# Side-chain replacements in a minibinder against TsaB

The target was TsaB from Armatimonadota, the dimerization subunit (type 1) of the tRNA (adenosine(37)-N6)-threonylcarbamoyltransferase complex.

Target sequence: MTLALSTSSPIVSVCLFESGGRVLGSRESLAQQGASGTTLELVDEVLRQAGVPLKEVRRFVADVGPGSFTGTRVAVMLAKVWAHANGGEAAGVSSFDLIEGEIVAVPTGKSRWLVRSKEGSVLESREWRADWATYGTEGQPDSFPSAERAARLSEKLRFLKPEALAPAYGMEPSISRPKKPYGTAGSAP

Starting binder sequence: SLTLEQKDKLFFKVMKRLGPKILAGEEEEEEDVDEEDVTEGVELFKGKNPFELVRLVHEYARKKLQ

All structures and outcomes described here came from computation, not from measurement.

## L to Q at position 4, E to Y at 5, K to H at 7, R to K at 55

This mutant was predicted to bind far worse than the starting design and could not be placed reliably on the target. Originally, binder L4 lay against target Q33, E5 hydrogen-bonded to target T70, K7 to target S36 and the Q33 backbone, and R55 formed a salt bridge with target D44. No replacement could be blamed individually.

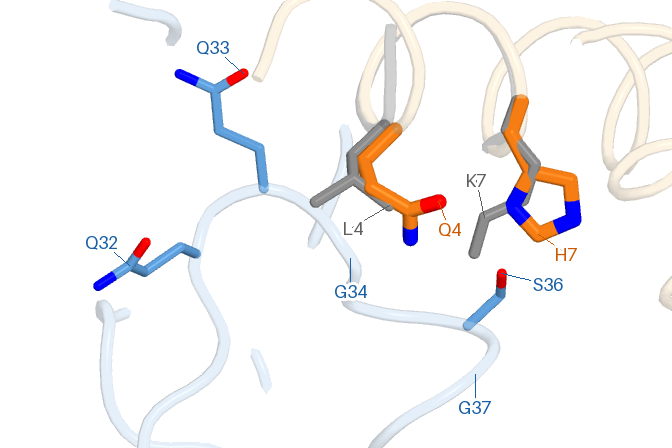
L to Q at position 4 and K to H at 7 near target Q33 and S36, with old side chains gray, new ones orange and target residues blue. Each close-up shows one of several predicted models, with close polar atoms joined by dashes; some don't hold up in repeat predictions, and the text doesn't count them.

## E to M at position 29

Methionine left predicted affinity about the same. The loop glutamate had rested against target F69, whereas methionine met T70 and R73, apparently an even trade. The starting design was kept.

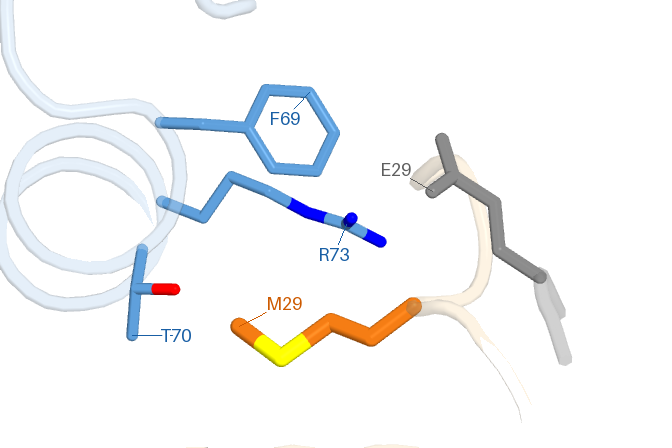
E to M at position 29, with target F69, T70 and R73.

## L to F at position 4, K to A at 7, K to Q at 9, E to L at 31

Together these replacements gave a far poorer predicted binder with an uncertain placement. Binder K9 had only grazed the target, and E31 had no lasting contact. Alanine cannot make the side-chain hydrogen bonds of K7, a plausible but untested cause.

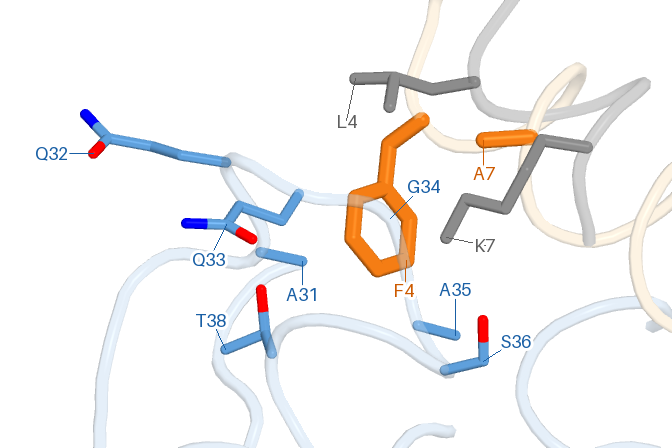
L to F at position 4 and K to A at 7, overlaid on the earlier pose near target Q33 and S36.

## D to E at position 8, P to R at 50

Predicted affinity was much lower for this pair. Binder E8 kept the aspartate's hydrogen bonds to target A35 and S36, and R50 gained one to target H84, which proline had not reached. However, binder F11 lost target L78, and F51 lost target L54 and W82. Either longer side chain may have shifted the binder at the expense of hydrophobic packing.

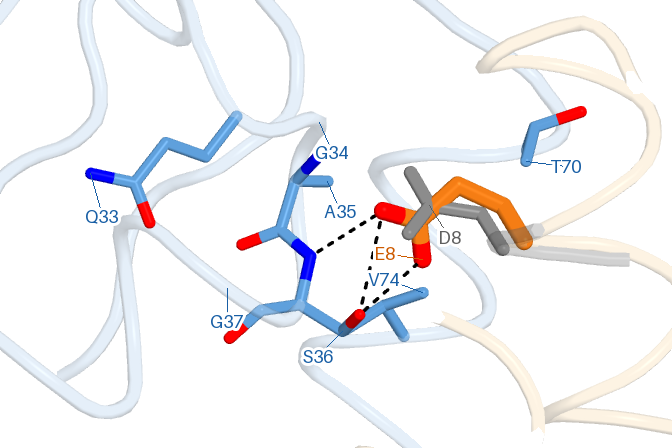
D to E at position 8, with target A35, S36 and T70.

## E to I at position 31, F to N at 51

The mutant was predicted to bind far worse, and its position on the target was unresolved. Binder F51 had nestled among target L54, W82, A85 and N86. A small, polar asparagine would cover that largely hydrophobic patch poorly, making it a likelier cause than the change at the uninvolved position 31.

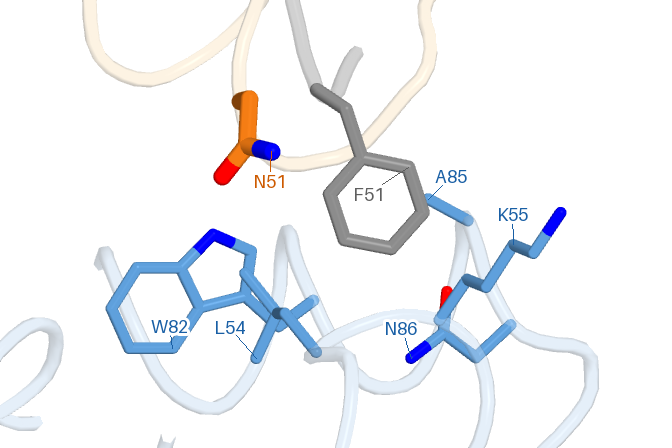
F to N at position 51, with target L54, W82, A85 and N86.

## K to R at position 7, M to G at 15

These replacements were predicted to weaken binding greatly and yielded no trustworthy complex. Arginine preserved the charge of K7, though not its shape. Glycine removed the side chain that had covered target M77 and V81, and may also have destabilized the binder's first helix.

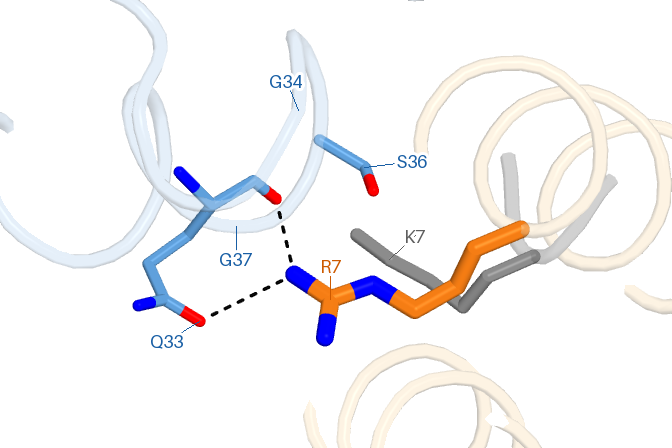
K to R at position 7, with target Q33 and S36.

## E to P at position 5, E to R at 29

This mutant was a poorer predicted binder. Proline lost the hydrogen bond from binder E5 to target T70, R29 no longer held against target F69, and binder R55 slipped off target L40. The missing hydrogen bond may have mattered, as might a positive charge near target R73.

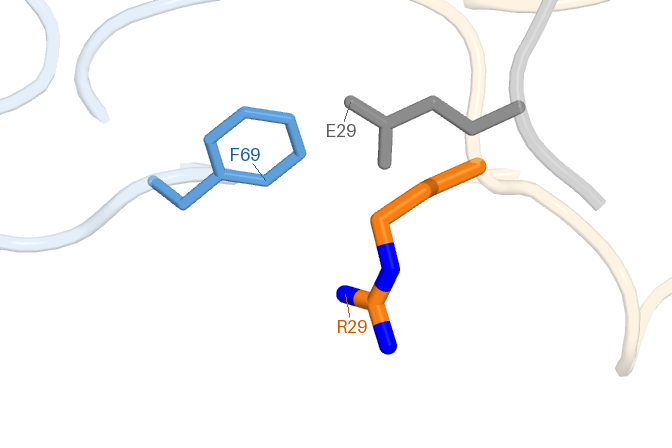
E to R at position 29, with target F69.

## F to L at position 12, F to Y at 51

The pair was predicted to bind better and became the best design so far. Binder L12 kept target R73 and M77 and added V74. Y51 preserved the ring's packing, reached target K55 and hydrogen-bonded to N86, suggesting that a hydroxyl suited the patch's polar rim. Binder I22 gained target P162, while F11 lost L78 and M15 lost V81. Neither replacement was tested alone.

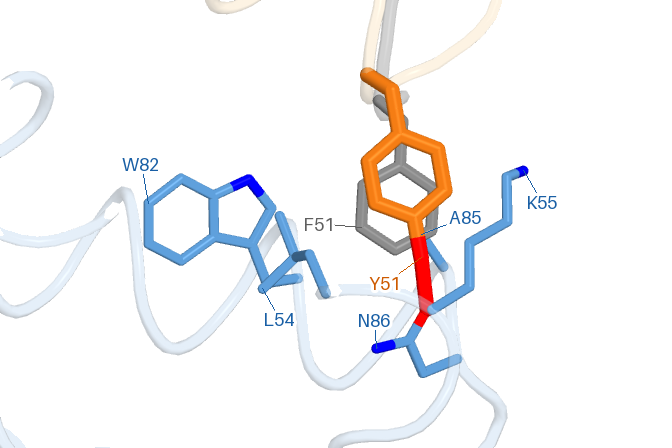
F to Y at position 51, with target L54, K55, W82, A85 and N86.

## F to I at position 11, L to I at 12, M to E at 15, Y to H at 51

Predicted affinity was far lower than for the best design so far, with no dependable binding arrangement. Binder F11, L12 and M15 had all converged on target M77. Charged glutamate probably suited that nonpolar surface poorly, although the branched isoleucines and the smaller ring at 51 could also have contributed.

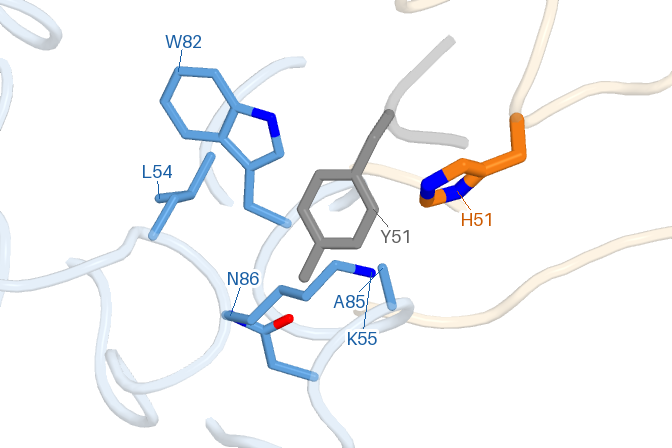
Y to H at position 51, overlaid on the earlier pose near target W82, A85 and N86.

## G to M at position 19

This replacement was predicted to strengthen binding and was carried forward. Glycine had made no lasting contact, whereas methionine settled against target V81 and H84. Binder M15 and V54 also picked up V81, and V54 met W82. The fuller hydrophobic cluster presumably outweighed the packing lost between binder P20 and target H84, and between binder D8 and target G34 and A35.

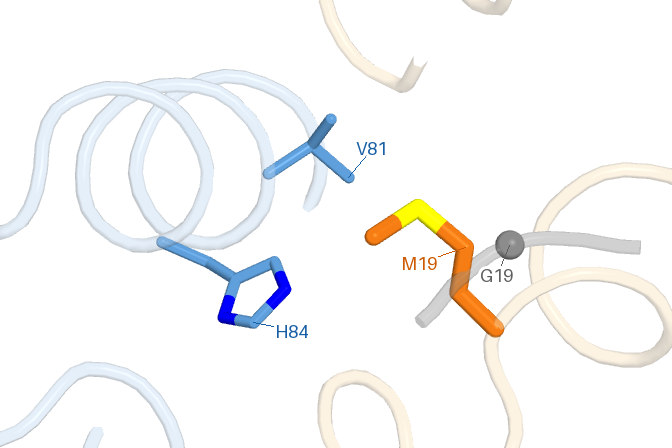
G to M at position 19, with target V81 and H84.

## G to N at position 25

Asparagine made no appreciable difference to predicted affinity and was not retained. Unlike glycine, it hydrogen-bonded to the backbone of target E163, but such a bond may merely replace one made with water.

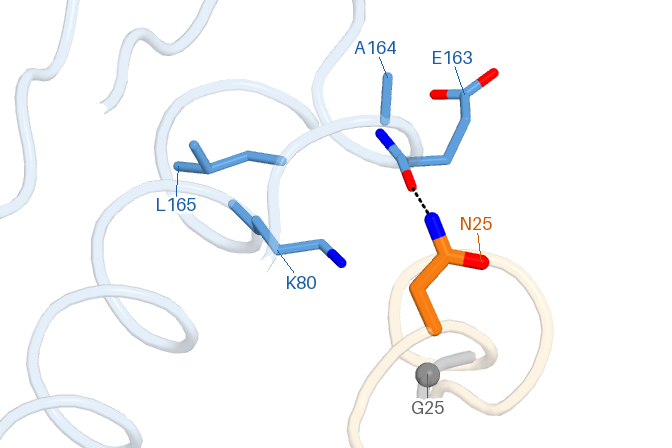
G to N at position 25, with target K80, E163, A164 and L165.

## E to P at position 29

The proline mutant was predicted to bind about as well as the best design so far, which was kept. By this stage binder E29 had no persistent contact with the target, and proline made none either.

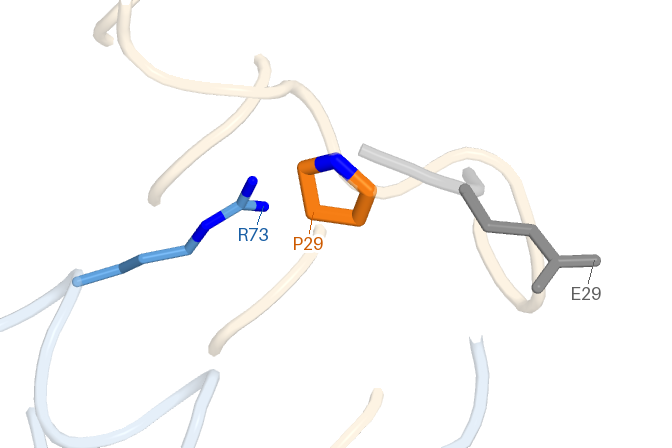
E to P at position 29 near target R73, with the old binder overlaid on the new pose.

## K to Q at position 9

Predicted binding was essentially unchanged, and lysine stayed. Both side chains only brushed target T70, although binder Y51 regained a lapsed contact with target L54. This suggested that the same replacement had not, by itself, caused the earlier drop when combined with changes at 4, 7 and 31.

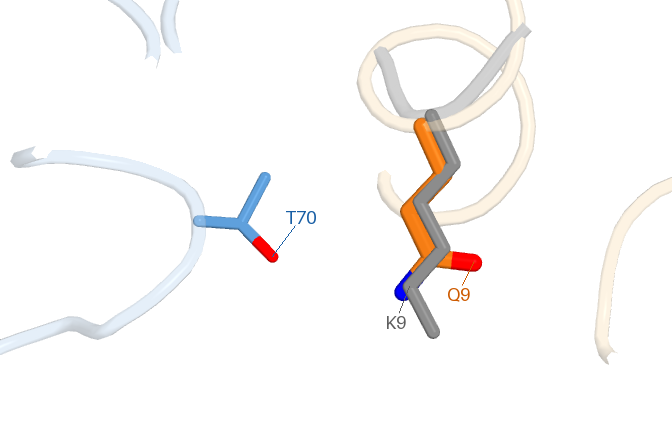
K to Q at position 9, with target T70.

## E to Y at position 5, L to F at 12, K to F at 21, R to K at 55

This combination was a far poorer predicted binder. F12 touched the same target residues as leucine, F21 leaned on target E163, and K55 kept the salt bridge to target D44 but lost L40. Y5 gave up the hydrogen bond to target T70, binder K7 lost its bonds to Q33 and S36, and D8 lost its bond to A35. The bulky tyrosine may have dislodged this end of the helix, though its effect was not isolated.

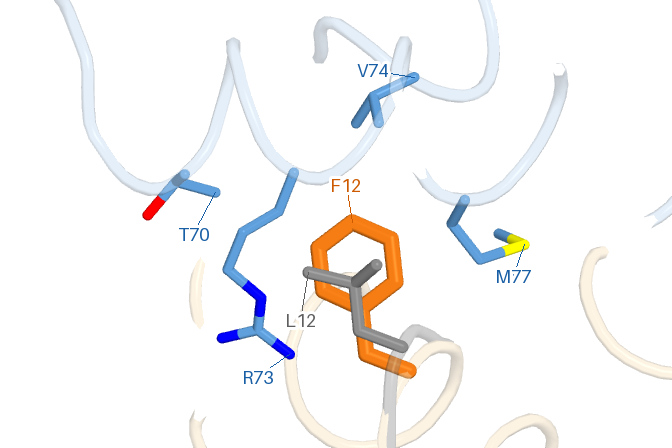
L to F at position 12, with target T70, R73, V74 and M77.

## S to G at position 1, G to N at 25, E to L at 26, E to L at 28

The mutant was predicted to bind better and replaced the best design so far. Position 1 stayed clear of the target, and L28 lay against target R73 as glutamate had. N25 hydrogen-bonded to target K80 and the backbones of E163 and L165. Binder E26 had only skimmed target Y169, but L26 tucked against R73, V76, M77 and P167. Since N25 alone had been neutral, this new packing was a likely contributor, perhaps also helping to position the asparagine.

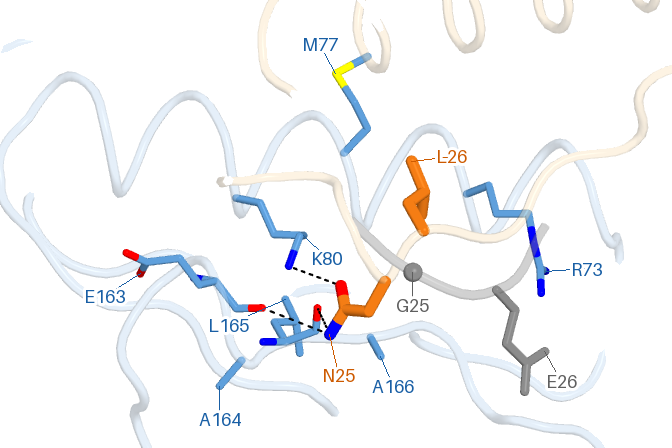
E to L at position 26 and G to N at 25 near target R73, M77, K80 and E163, with the old binder overlaid on the new pose.

## The final design

That last mutant was the best overall, with a confidently modelled interface and far higher predicted affinity than the start. It carried G1, L12, M19, N25, L26, L28 and Y51.

Final binder sequence: GLTLEQKDKLFLKVMKRLMPKILANLELEEEDVDEEDVTEGVELFKGKNPYELVRLVHEYARKKLQ

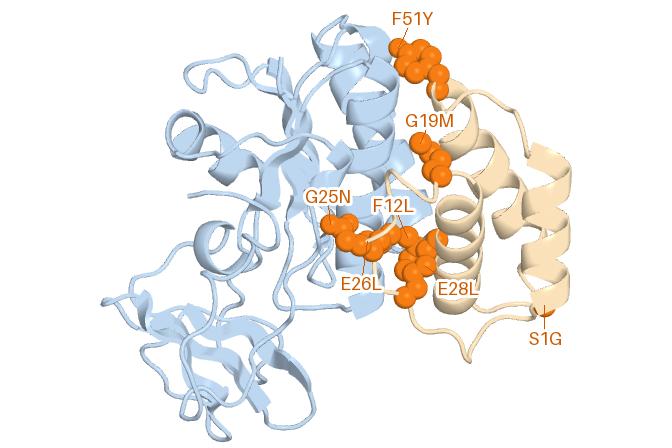
The final complex, with the target pale blue, the binder pale orange and side chains differing from the start as orange spheres.

## What the target wants from a binder

The predictions favored hydrophobic coverage of the target helix bearing V74, M77 and V81, supplied by binder F11, L12, M15, L23 and V54. Methionine at 19, alongside I22, extended that cover to target H84 and gave the only gain traced to a single replacement. Leucine at 26 and tyrosine at 51, each introduced with other changes, offered a nonpolar side chain near target V76 and P167 and a hydrogen-bonding ring near K55 and A85.

The favored designs also kept their polar anchors: binder E5 to target T70, K7 and D8 to the Q33–S36 stretch, H58 to S36, and R55 to D44. Positions 9 and 29 tolerated the single replacements tried. With the caution that they were tested only in combinations, the predictions argued against altering E5, K7 or D8, placing glycine or a charge at 15, and putting a smaller, more polar residue at 51.